# A minibinder against a tRNA methylthiotransferase-like protein

The starting design is an 84-residue minibinder directed at a threonylcarbamoyladenosine tRNA methylthiotransferase-like protein from Euteleostomi, possibly a single domain of it.

Target: MAKILNHPRVYAFLHIPVQSASDSVLMDMKREYCVADFKQVVDFLKEKVPGITIATDIICGFPGETDEDFQETMKLVDQYRFPSLFINQFYPRPGTPAAKMHQVPAAVKKQRTKDLSQLFHSYNPYDHKIIFYQYKKKVKSFYDGFVKVLVMQDPGANDSNHFDLSIIH

Starting design: GLRDFVQQFFSDDVAEVVLAIIEIIMEAIRRNPNLPALFTLFLSVEVDPDDDDDDDDDDIEYFLIFIYRDDDGNIVVRIIRLPN

The binder's first strand pairs with the target backbone from Arg9 to His15. Its second helix runs from target His7 to the helix bearing Val41 and Phe44, while side chains from its sheet and tail meet another target helix around Tyr135 and Lys138.

All structures and binding changes here are computed predictions, with no laboratory measurement behind them. Each candidate is built on the best design so far, the baseline, and compared with it. Replacements always refer to the binder.

## Contacts with the target helices

The candidate p.Ile24Leu + p.Leu82Tyr is predicted to be deleterious. Leu24 keeps target Lys48 but loses Val49, and Tyr82 keeps target Lys138 but loses Phe142. The backbone of binder Pro83 also gives up its hydrogen bond to Lys138. Each replacement sheds a hydrophobic partner, so either could be responsible.

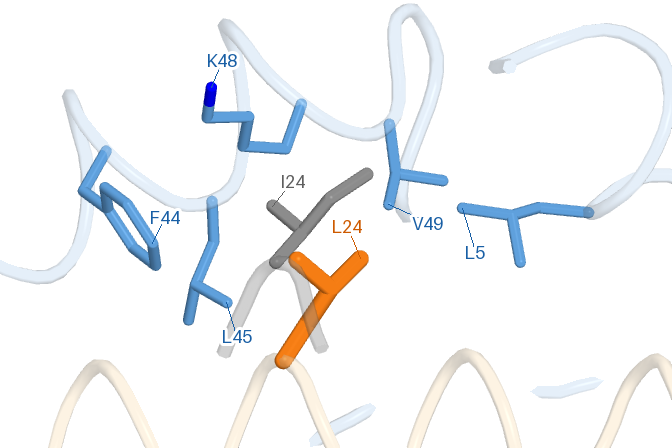
The p.Ile24Leu site near target Lys48 and Val49, with the old side chain gray, the new one orange and target residues blue. Only one of the repeated predictions is pictured each time, with dashes for its possible hydrogen bonds; the discussion ignores those that don't recur across predictions.

With p.Tyr62Asn, the predicted effect is neutral. The tyrosine, on the second strand, rests against target Gln134 and Lys138, whereas asparagine only grazes Lys138. New contacts from binder Thr40 and Phe66 to target Tyr143 may offset the loss.

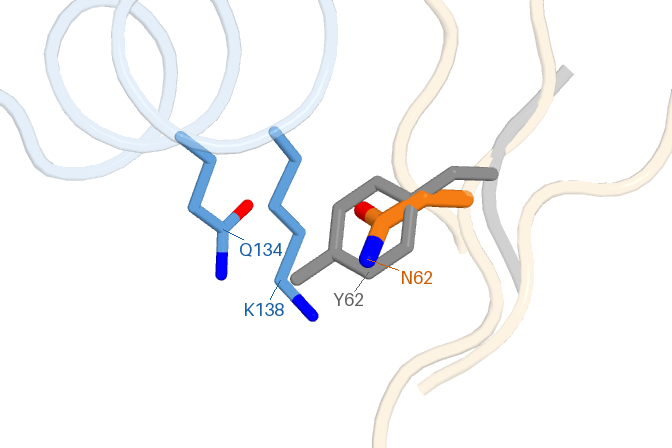
The p.Tyr62Asn site with target Gln134 and Lys138.

At the same position, p.Tyr62Asp scores level with the baseline. Aspartate loses target Gln134 but forms a salt bridge with Lys138. The ring appears dispensable, and a complementary charge brings no net advantage.

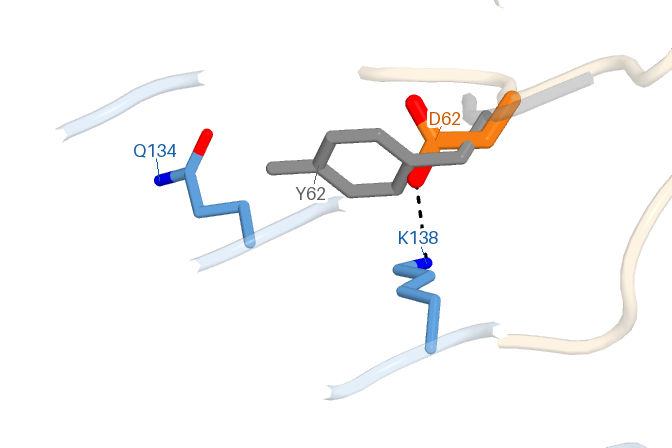
Target Gln134 and Lys138 beside p.Tyr62Asp.

The pair p.Phe42Ile + p.Leu64His is expected to reduce affinity. On the first strand, Phe42 touches target Phe13, Ile131, Gln134, Tyr135 and Lys138. In a shifted pose, Ile42 keeps the backbone pairing and meets Phe13, Phe132 and Tyr135. His64, like the leucine before it, lies against target Tyr135. The cost of losing a ring at 42 cannot be separated from that of adding polarity at 64.

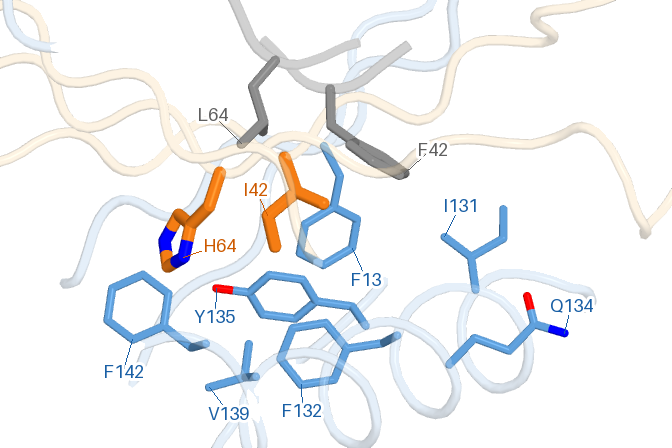
The p.Phe42Ile + p.Leu64His sites with target Phe13, Phe132, Tyr135 and their neighbours.

The replacement p.Tyr68Phe is predicted to be neutral. Neither ring makes lasting contact with the target from this second-strand position, so the hydroxyl has no evident role in recognition.

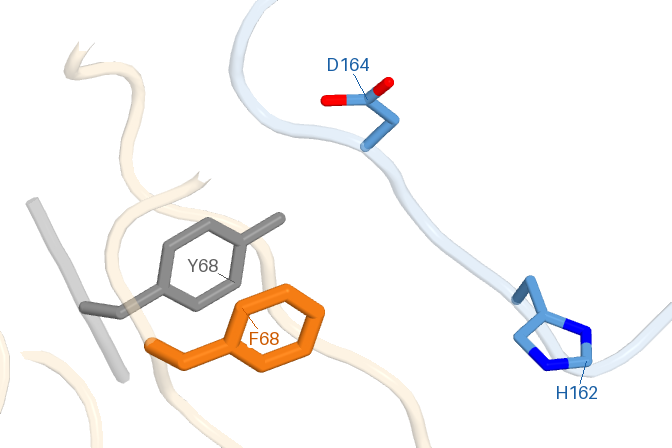
The p.Tyr68Phe site with target His162 and Asp164.

On its own, p.Phe42Leu is inferior by the score. Leucine preserves the backbone hydrogen bond to target Phe13 and contact with Phe13 and Tyr135, but no longer reaches Ile131, Gln134 or Lys138. Hydrophobicity alone seems insufficient here; a flat ring probably suits the two aromatic partners better.

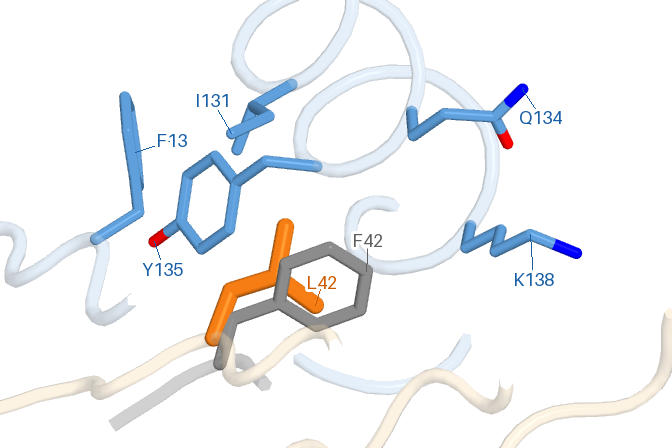
The p.Phe42Leu site among target Phe13, Ile131, Gln134, Tyr135 and Lys138.

## The paired strand and its surroundings

Combining p.Asn32Phe + p.Ser44Ala leaves predicted affinity about the same. Loop residue 32 extends its reach from target Val41 to Gln40 and Phe44 as well, and Ala44 retains the backbone bond to target Tyr11. The pose shifts, however, and binder Ala28 parts from target Leu45, so gains and losses may cancel.

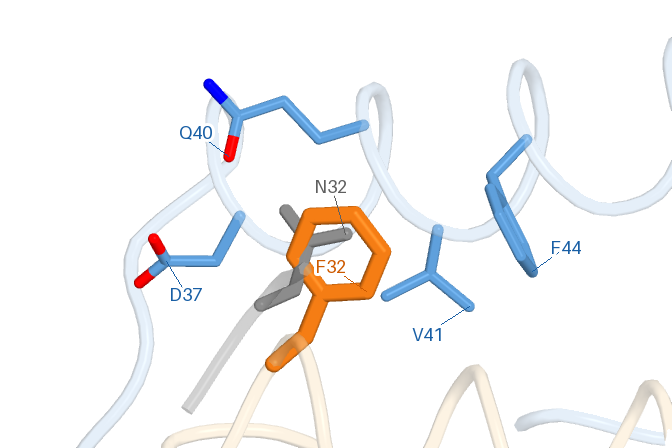
The p.Asn32Phe site with target Asp37, Gln40, Val41 and Phe44.

For p.Ser44Asn, the prediction is again neutral. Asparagine adds packing against target Tyr11 to the existing backbone bond. That bond needs no particular side chain, which may explain the tolerance.

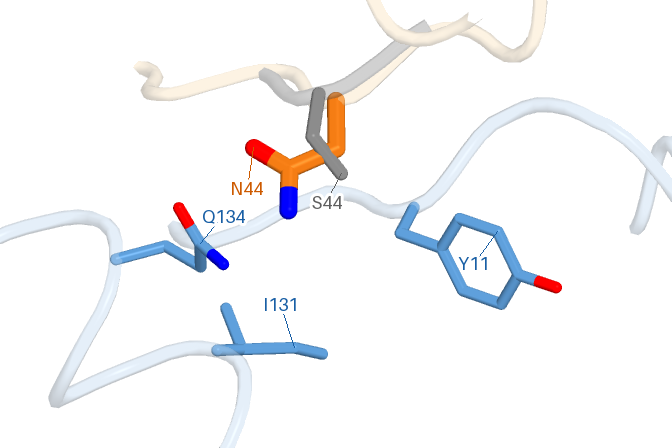
The p.Ser44Asn site with target Tyr11, Ile131 and Gln134.

The candidate p.Asp13Asn + p.Leu41Phe is predicted to be deleterious. Asp13, on the second helix, makes a hydrogen bond to target His7 and a salt bridge to Arg9; uncharged asparagine holds neither. Phe41 adds target Ala12 and Phe13 to the Leu14 contact, but the pose moves and binder Glu46 loses one hydrogen bond to Arg9. Lost charge pairing and crowding at the strand are both plausible causes.

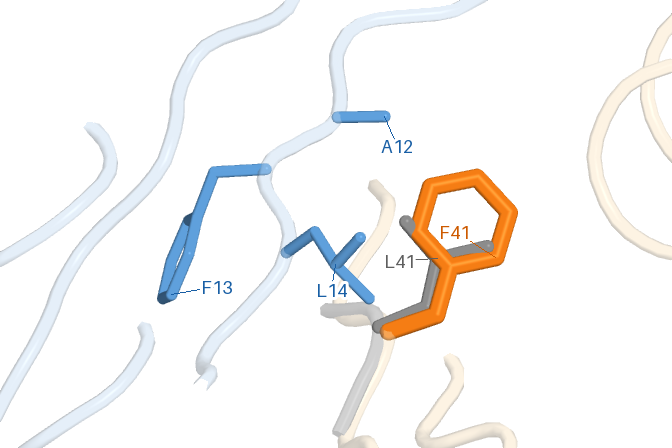
The p.Leu41Phe site along target Ala12, Phe13 and Leu14.

Little change in affinity is expected from p.Glu46Ser. Serine gives up glutamate's packing against target Arg9 and Tyr11 while keeping both backbone-mediated bonds to Arg9. The main chain seems to do the work at this end of the strand.

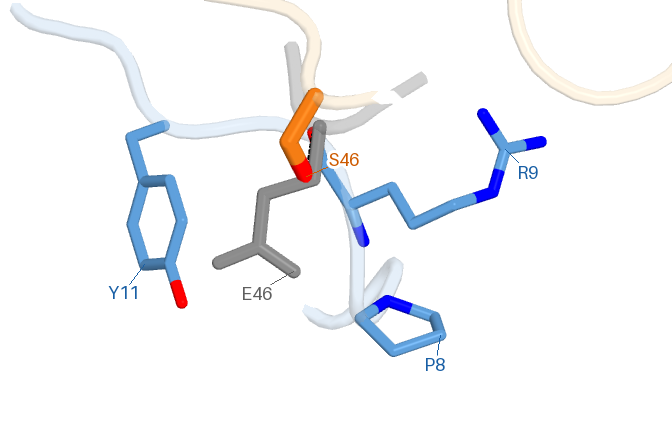
The p.Glu46Ser site with target Pro8, Arg9 and Tyr11.

The replacement p.Phe42Tyr is predicted to be beneficial and enters the baseline. Tyrosine retains target Phe13 and Tyr135 and exchanges Ile131, Gln134 and Lys138 for His15. As the pose adjusts, binder Leu43 gains contact with target Val10 and a backbone hydrogen bond to Tyr135. Leucine at 42 loses the same three partners and fares worse, which suggests that the aromatic ring matters more than those contacts. The hydroxyl may favor the new seating.

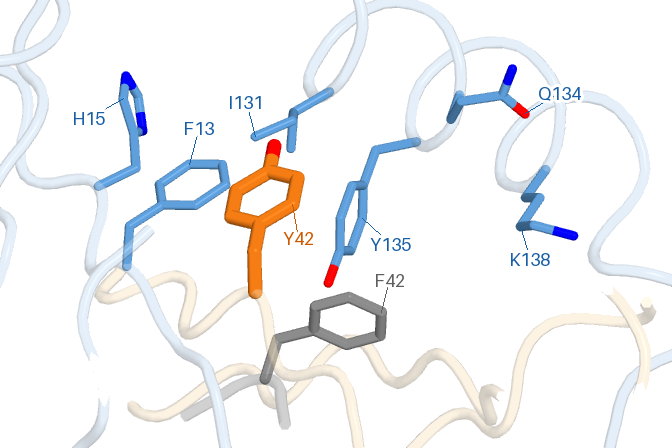
The p.Phe42Tyr site with target Phe13, His15, Tyr135 and nearby residues.

Against this baseline, p.Gln8Glu + p.Ser44Phe is neutral by the score. Gln8, on the first helix, has a hydrogen bond to target Lys148 that glutamate does not maintain. Phe44 keeps its backbone pairing and spreads over target Met1, Tyr11, Ile131 and Tyr135 in a shifted pose. The two effects may balance, or both may be small.

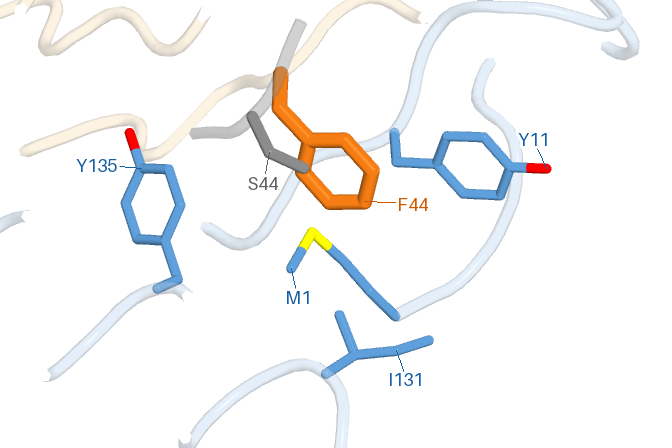
The p.Ser44Phe site among target Met1, Tyr11, Ile131 and Tyr135.

## The second helix, its loop and the third strand

Together, p.Glu27Lys + p.Ile75Ala are expected to reduce affinity sharply. Residue 27 still lies against target Phe44 despite its reversed charge. On the third strand, residue 75 loses a backbone bond to target Met152 and only brushes Asp164 and Leu165 as the binder moves. Alanine may support the strand less well, but the charge reversal could also contribute.

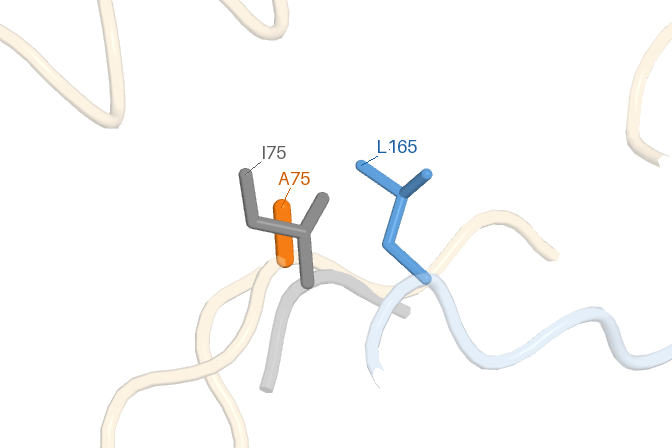
The p.Ile75Ala site near target Leu165, with the old binder overlaid on the new pose.

The candidate p.Ala28Met + p.Leu41Val is far inferior by the score. Where alanine touches target Phe44, methionine also reaches Val41 and Leu45. The new binder valine, however, only skims target Ala12 to Leu14, where leucine rested on Leu14. The pose shifts, separating binder Arg31, Asn32 and Tyr42 from target Phe44, Val41 and His15, respectively. Extra bulk may wedge the helix away, the shorter strand residue may leave a gap, or both.

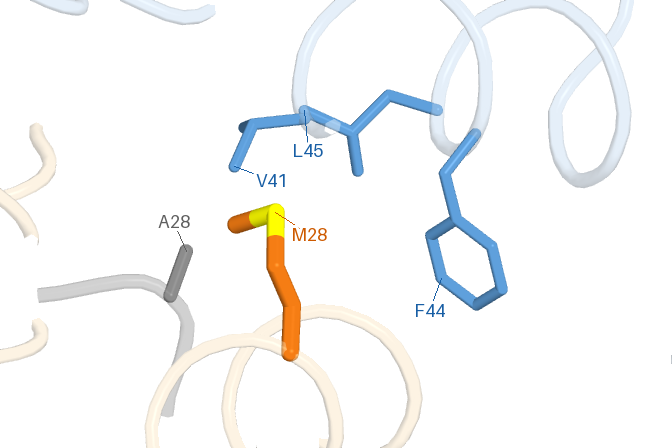
The p.Ala28Met site with target Val41, Phe44 and Leu45.

In the loop, p.Leu35Tyr + p.Ala37Glu is expected to enhance affinity, and both replacements are carried forward. Tyr35 keeps leucine's contacts with target Tyr33 and Val41, adds Phe38 and forms a hydrogen bond to the Pro17 backbone. Ala37 has no stable partner, whereas Glu37 lies against target Pro17 and Tyr33 and forms a salt bridge with target Arg31. Each adds packing and a polar link, so neither can take sole credit.

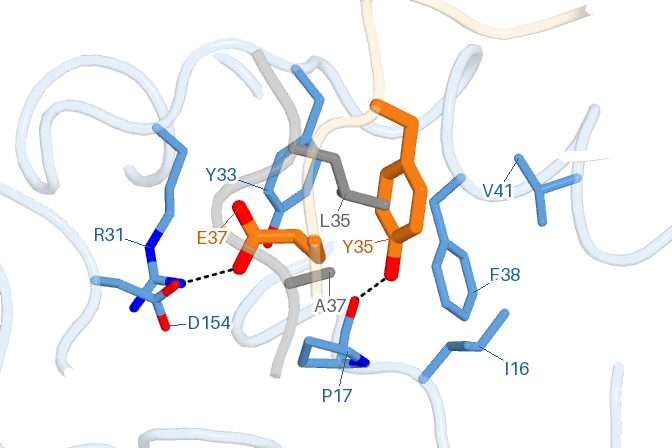
The p.Leu35Tyr + p.Ala37Glu sites with target Pro17, Arg31, Tyr33, Phe38 and Val41.

For p.Arg31Ser + p.Arg78Leu, the predicted effect is deleterious. Serine loses the contact that binder Arg31 makes with target Phe44, while residue 78, unengaged in this baseline, now meets target Val149. Farther away, binder Asp13 loses its links to target His7 and Arg9. A loosened second helix is a possible explanation, though neither replacement is tested alone.

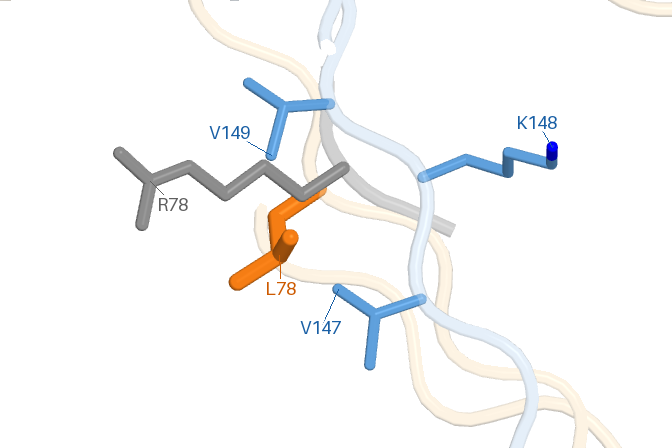
The p.Arg78Leu site by target Val147, Lys148 and Val149, with the old binder overlaid on the new pose.

The single replacement p.Arg78Glu is predicted to be neutral. Glutamate reaches target Val149, which arginine does not, yet neither that contact nor the reversed charge appears to matter much.

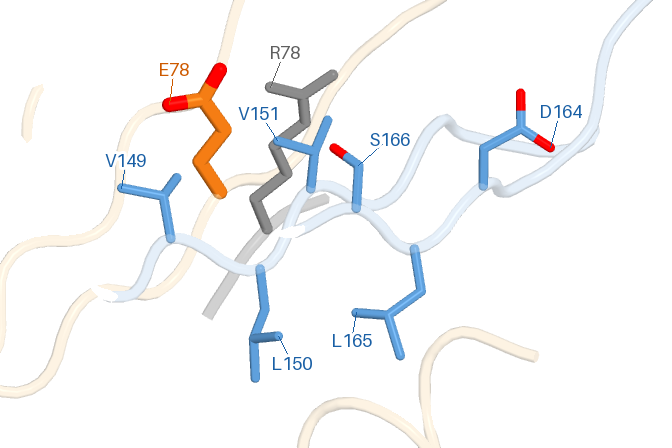
The p.Arg78Glu site with target Val149, Asp164, Leu165 and their neighbours.

With p.Arg31Ile, the score is essentially unchanged. Isoleucine covers target Phe44 as arginine does, suggesting that this position supplies nonpolar surface and does not need a charge.

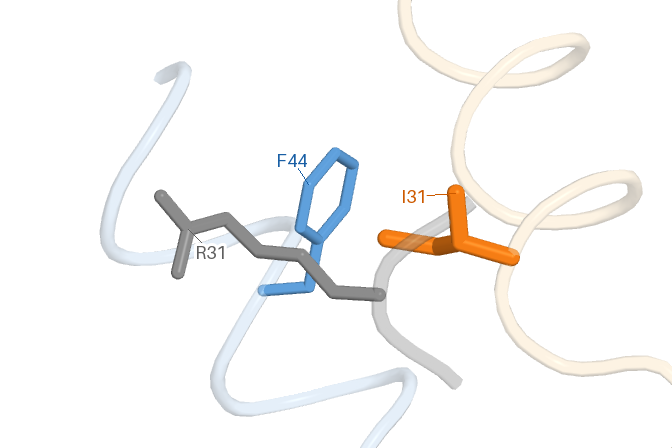
The p.Arg31Ile site beside target Phe44.

## The interface as a whole

The best design carries p.Leu35Tyr + p.Ala37Glu + p.Phe42Tyr. It is far superior to the start by the score, and its interface is predicted with confidence.

Final design: GLRDFVQQFFSDDVAEVVLAIIEIIMEAIRRNPNYPELFTLYLSVEVDPDDDDDDDDDDIEYFLIFIYRDDDGNIVVRIIRLPN

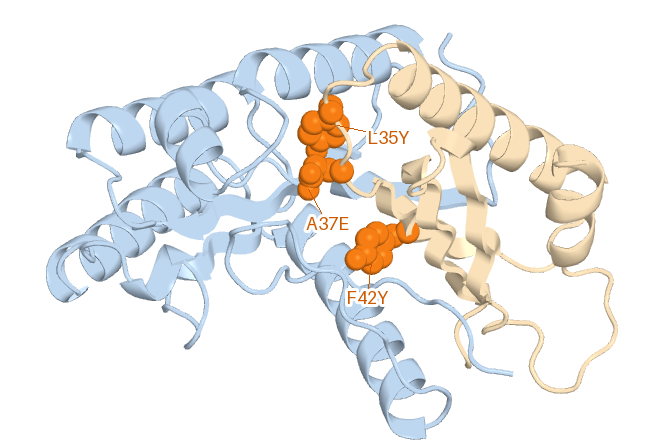
The final complex, with the target pale blue, the binder pale orange and side chains that differ from the start as orange spheres.

The predictions favor a binder strand, residues 40 to 46, paired with the target backbone from Arg9 to His15. Binder position 42 does best with an aromatic ring, preferably tyrosine, against target Phe13, His15 and Tyr135. In the preceding loop, the favored combination is a tyrosine at 35 that bonds to target Pro17 and an acid at 37 facing target Arg31.

Evidence from paired replacements is less direct, but supports keeping the binder's acidic Asp13, small Ala28 and hydrophobic Ile24, Leu41, Ile75 and Leu82, along with Glu27 and a side chain at 31 large enough to cover target Phe44. Binder positions 44, 46, 62, 68 and 78 tolerate the single replacements tried. The predictions disfavor an aliphatic residue at 42 and, most strongly, added bulk at 28 with a shorter residue at 41, or a positive charge at 27 with a truncated residue at 75.